Client: The target is a cyclase, or possibly one domain of it: MVYVLIRHVVEDFSKWKPGFDEHGSTRKKSGSKGGMLFRTSDDPNSLAILFEWDTIENARKFTESAELKQKMEEVGVISKPEIIFLDKIEDVIV

The starting design is an 82-residue minibinder: NNNEPDSPEVRRLKRRIIRLAAAYIGRQIEDEEDAFWIRQAGKGIVRKMAPSRFERLLRELGEEGLVRELFRRALEFLRAHQ

How does it sit?

Consultant: Its second helix supplies most contacts. Binder Glu33, Lys43 and Arg47 form salt bridges with target Lys69, Glu73 and Glu11, respectively. Binder Phe36 rests against target Lys69 and Glu73, Trp37 covers target Met72, Val77, Ser79, Lys80 and Pro81, and Gln40 hydrogen-bonds to the backbone of target Val77. From the fourth helix, Phe77, Leu78 and His81 meet a patch formed by target Val9, Ile78 and Ser79. All structures and binding outcomes here are computed, not measured.

Client: What does arginine in place of binder Leu78 do?

Consultant: The variant outperforms the start in silico and becomes the working design. Leucine's contact with target Ser79 goes, and arginine finds no lasting partner. Binder Trp37 gains target Ile78, so the benefit may be indirect.

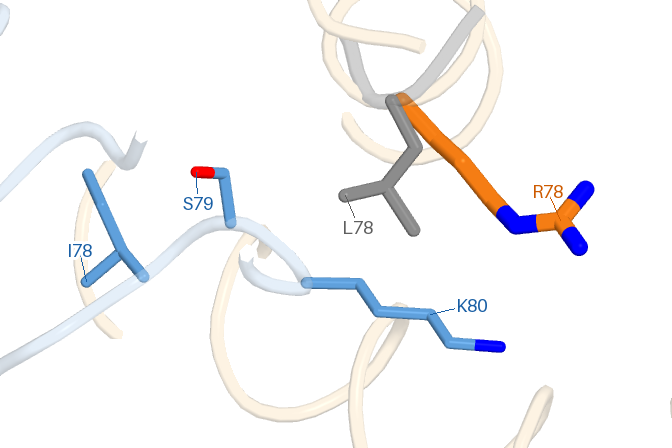
Arginine (orange) in place of binder Leu78 (gray), with target Ile78, Ser79 and Lys80 in blue. Dashes in these pictures mark polar contacts in a single prediction; the text goes by what most predictions agree on, which may be fewer bonds.

Client: And tyrosine in place of binder Lys48?

Consultant: The predicted effect is strongly negative. Lysine grazes target Glu11 and Ile78, while tyrosine grazes Glu11 and Asn45. Losing a positive charge near the glutamate may matter, but such faint contacts explain little.

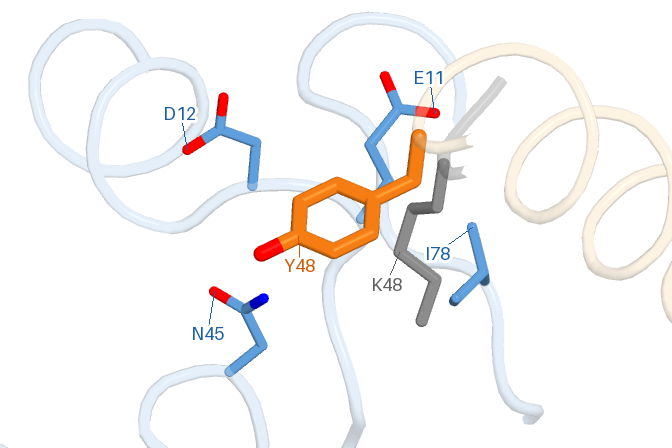
Tyrosine in place of Lys48, with target Glu11, Asn45 and Ile78.

Client: What about tyrosine in place of binder Glu33?

Consultant: It underperforms the working design by a wide margin in silico. The ring lies against target Lys80, but the salt bridge to target Lys69 disappears, suggesting that packing cannot replace the negative charge.

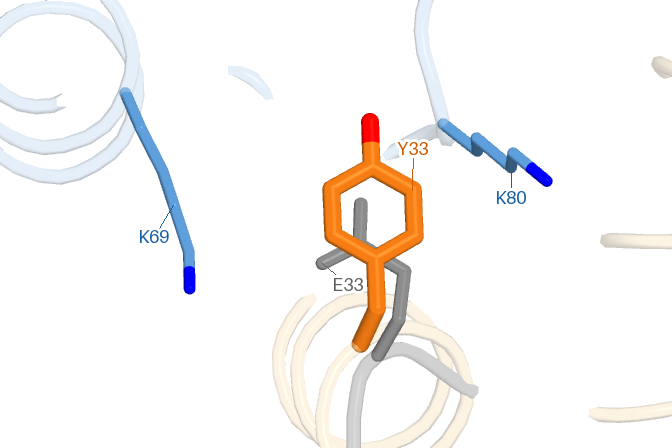
Tyrosine in place of Glu33, with target Lys69 and Lys80.

Client: Valine in place of binder Phe77?

Consultant: The predicted effect is large and negative. Phenylalanine spans target Val9, Ile78 and Ser79, and valine is probably too short to do so. The variant has no reliable placement from which to read new contacts.

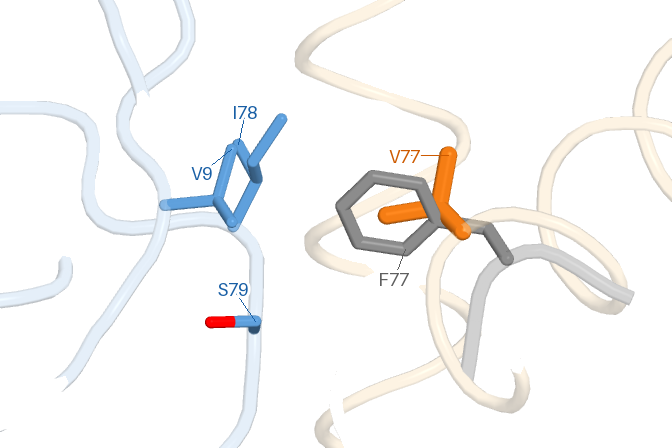
Valine in place of binder Phe77, with target Val9, Ile78 and Ser79.

Client: How does aspartate in place of binder Glu33 fare?

Consultant: It outperforms the working design in silico and is kept alongside Arg78. Glutamate forms a salt bridge only with target Lys69, whereas the shorter acid pairs with both Lys69 and Lys80. That apparently outweighs binder Trp37 losing touch with target Ile78.

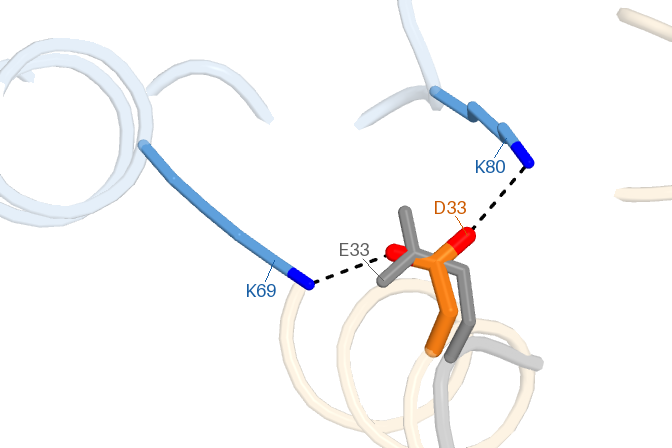
Aspartate in place of Glu33, with target Lys69 and Lys80.

Client: And tyrosine in place of binder Phe36?

Consultant: This variant underperforms in silico. The ring still meets target Lys69, and a hydrogen bond replaces its packing against target Glu73. However, binder Trp37 loses target Met72, and binder Gln40 loses its bond to the target backbone. Accommodating the hydroxyl seems to unsettle the neighbors.

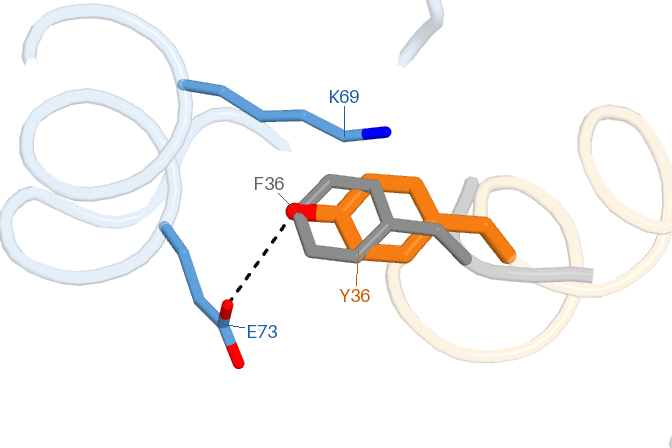
Tyrosine in place of Phe36, with target Lys69 and Glu73.

Client: What happens with threonine in place of binder Asp33?

Consultant: The predicted effect is sharply negative. Both salt bridges vanish, leaving a glancing contact with target Lys80. Threonine is similar in size but neutral, which points to charge as the missing ingredient.

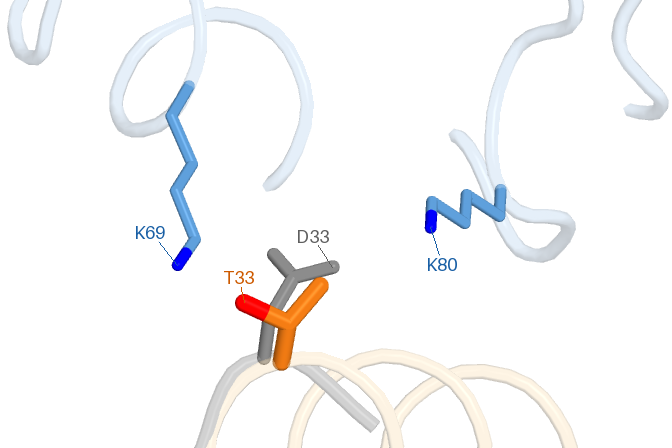
Threonine in place of Asp33, with target Lys69 and Lys80.

Client: Valine in place of binder Ala41?

Consultant: In silico, it underperforms badly. Alanine only brushes target Ile78. Valine makes a backbone-to-backbone hydrogen bond with that residue, but binder Phe77 loses its contact there, perhaps because the branched side chain shifts the fit.

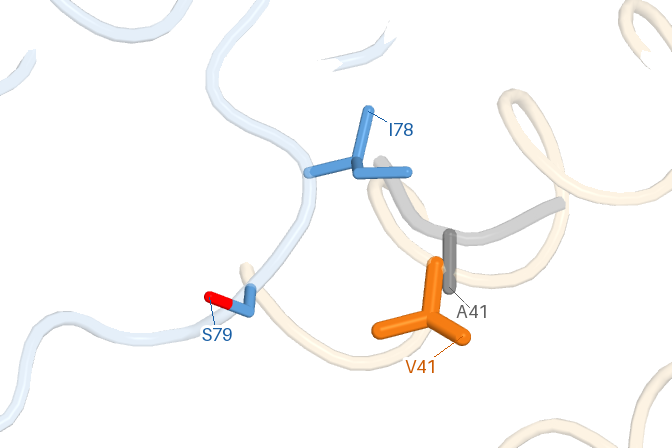
Valine in place of Ala41, with target Ile78 and Ser79.

Client: What about tyrosine in place of binder Trp37?

Consultant: A large negative effect is predicted. Tyrosine retains target Ser79, Lys80 and Pro81 but gives up Met72 and Val77. Reaching those hydrophobic target residues probably takes tryptophan's broader double ring.

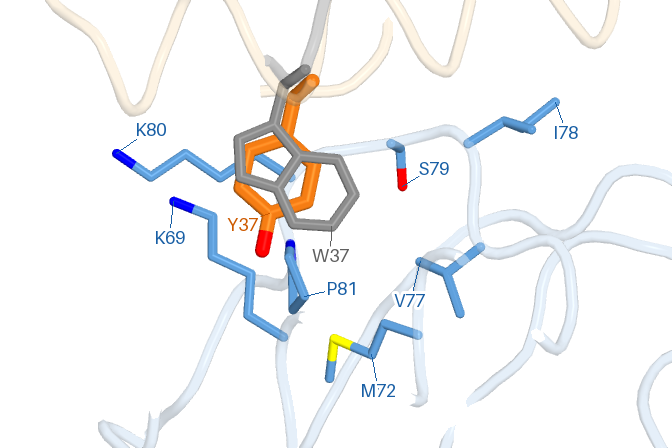
Tyrosine in place of Trp37, with target Met72 and Val77 through Pro81.

Client: And aspartate in place of that same Trp37?

Consultant: It underperforms severely in silico, and no dependable bound arrangement emerges. A small, charged side chain is presumably a poor cover for the largely nonpolar surface under tryptophan.

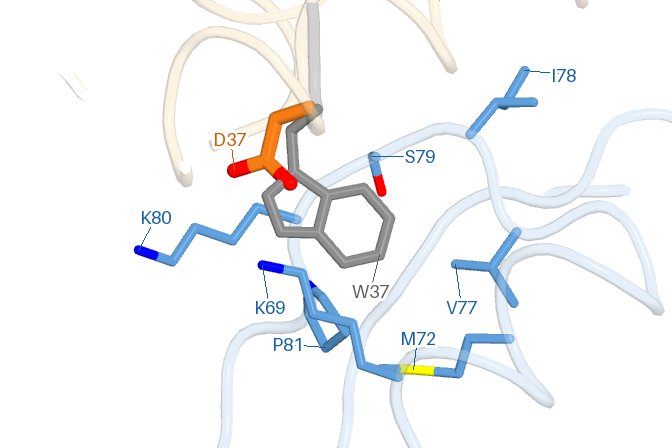
Aspartate in place of Trp37, laid onto the working design's pose, with target Met72 and Val77 through Pro81.

Client: How does tryptophan in place of binder Ala41 do?

Consultant: The predicted effect is strongly negative. Tryptophan presses against target Ile78 more fully than alanine does, but binder Phe77 loses that residue and binder His81 loses target Val9. The bulk may displace the fourth helix.

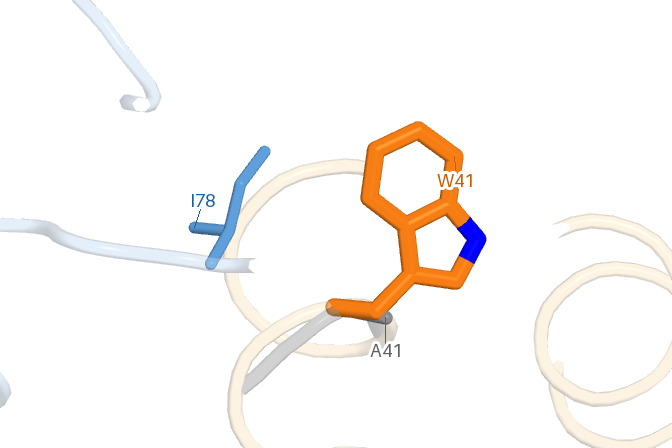
Tryptophan in place of Ala41, with target Ile78.

Client: Tyrosine in place of binder Ala41?

Consultant: It also underperforms greatly in silico. Tyrosine settles against target Ile78 while binder Gln40 and Phe77 both lose it, so the new contact seems to come at the expense of more useful ones.

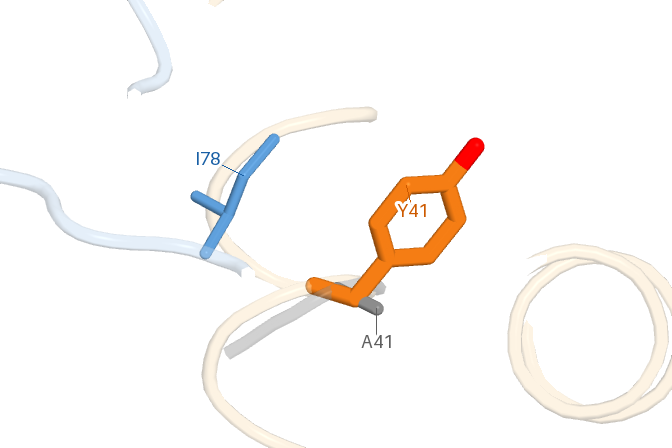
Tyrosine in place of Ala41, with target Ile78.

Client: What does alanine in place of binder Phe36 do?

Consultant: Its predicted effect is heavily negative, and the binder's position becomes uncertain. A methyl group probably cannot replace a ring lying along the side chains of target Lys69 and Glu73.

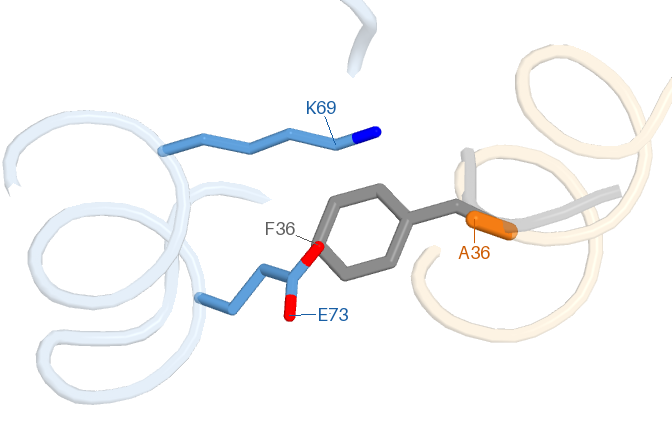
Alanine in place of Phe36, with target Lys69 and Glu73.

Client: And phenylalanine in place of binder Arg78?

Consultant: The predicted effect is positive, so Phe78 joins Asp33 in the working design. Where arginine has no stable partner, the ring rests on target Lys80, plausibly along its hydrocarbon stem. Binder His81 also gains contact with target Ser79.

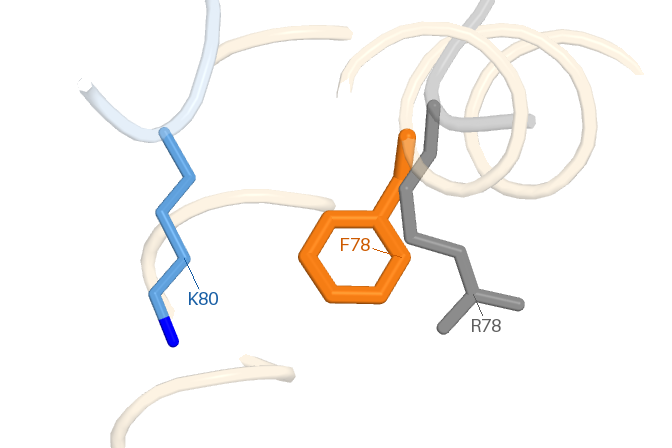
Phenylalanine in place of binder Arg78, with target Lys80.

Client: Isoleucine in place of binder Asp33?

Consultant: It underperforms the new working design by a long way in silico. Isoleucine merely skims target Lys80 and has no charge to sustain either of aspartate's salt bridges, the likely cause.

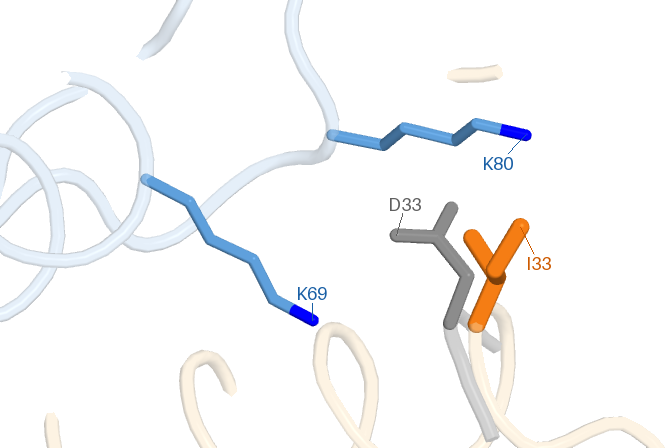
Isoleucine in place of Asp33, with target Lys69 and Lys80.

Client: What about alanine in place of binder Arg47?

Consultant: The predicted effect is roughly neutral, and the working design keeps arginine. Alanine still touches target Glu11 without the salt bridge, and binder Phe78 loses target Lys80. Neither interaction appears indispensable here.

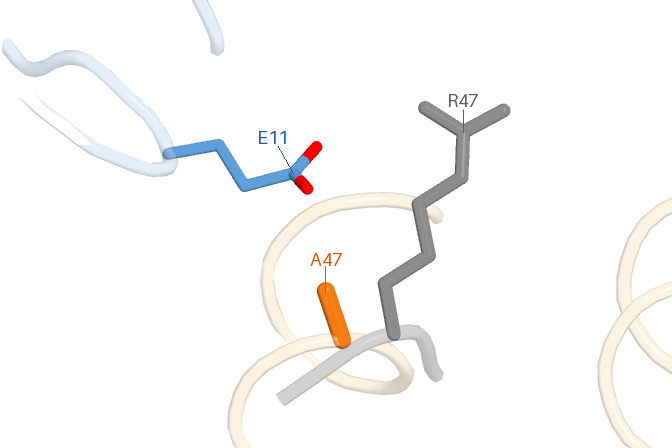
Alanine in place of Arg47, with target Glu11.

Client: And tyrosine in place of binder Arg47?

Consultant: That variant underperforms in silico. It too touches target Glu11 without a salt bridge. Since alanine is tolerated, lost charge alone cannot explain this; the ring may fit awkwardly, though the contacts do not show it.

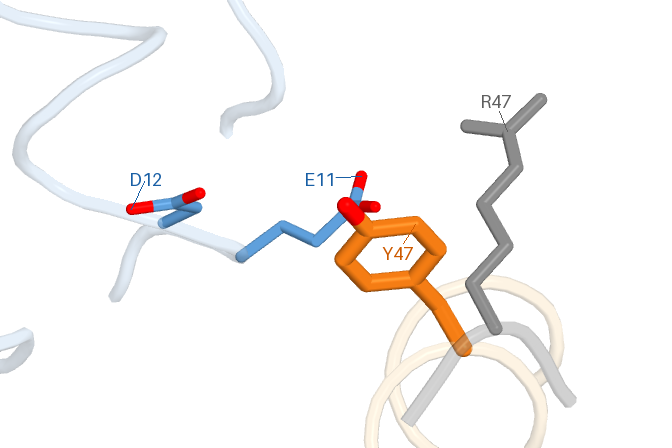
Tyrosine in place of Arg47, with target Glu11 and Asp12.

Client: How does glutamine in place of binder Ala41 fare?

Consultant: A strongly negative effect is predicted. Like alanine, glutamine hardly reaches target Ile78, yet binder Phe77 loses that residue and binder His81 loses target Ser79. Every larger side chain tried here separates binder Phe77 from target Ile78, which suggests crowding.

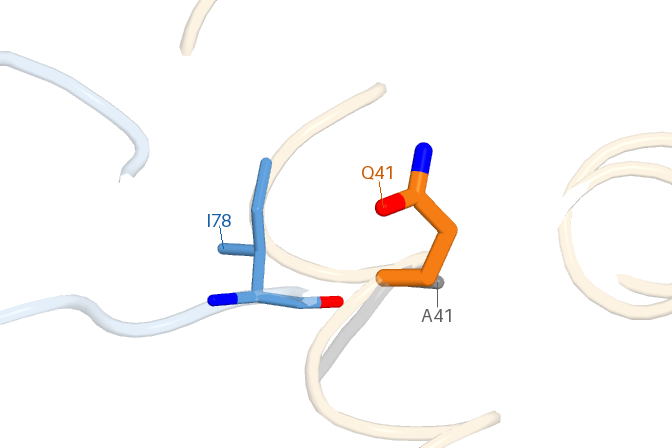
Glutamine in place of Ala41, with target Ile78.

Client: Tyrosine in place of binder Gln40?

Consultant: It underperforms markedly in silico, with no trustworthy placement on the target. Glutamine fits against target Glu73 and Ile78 while hydrogen-bonding to the backbone of target Val77. A rigid, bulky ring probably cannot reproduce that geometry.

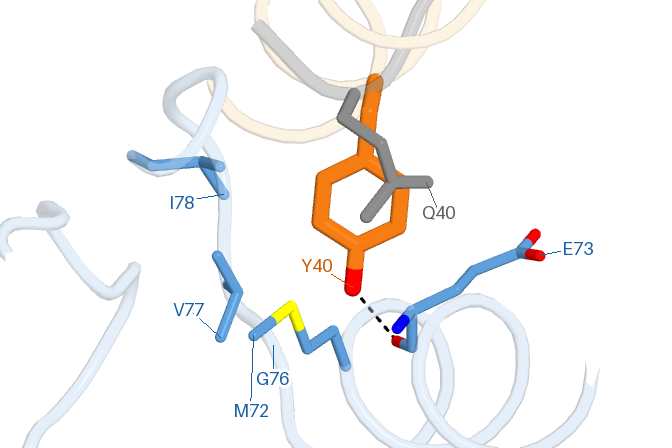
Tyrosine in place of Gln40, with target Glu73, Val77 and Ile78.

Client: Which design comes out best overall?

Consultant: The one with aspartate in place of Glu33 and phenylalanine in place of Leu78. It far outperforms the start in silico, and its interface is confidently predicted.

Its sequence is: NNNEPDSPEVRRLKRRIIRLAAAYIGRQIEDEDDAFWIRQAGKGIVRKMAPSRFERLLRELGEEGLVRELFRRALEFFRAHQ

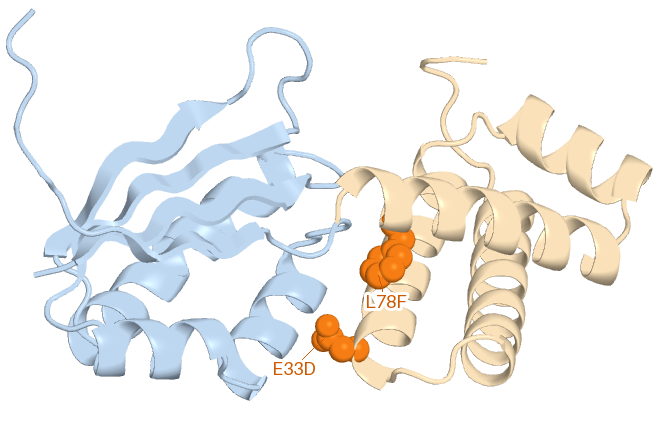
The final complex, with the target pale blue, the binder pale orange and side chains that differ from the start as orange spheres.

Client: So what does this target want from a binder?

Consultant: The predictions favor an aromatic core: binder Phe36 against target Lys69 and Glu73, Trp37 reaching from target Met72 to Pro81, and Phe77 over target Val9, Ile78 and Ser79. Around it, they favor a short acid at binder position 33 to pair with target Lys69 and Lys80, glutamine at 40 to bond with the target backbone, and a small alanine at 41. At binder position 78, phenylalanine is preferred to arginine, while 47 accepts arginine or alanine more readily than tyrosine.

They argue against shrinking the core aromatics, adding a hydroxyl to binder Phe36, removing the charge at 33, enlarging 41, or putting tyrosine at 40 or 48. In these models, a new contact tends not to pay when it disturbs several established ones.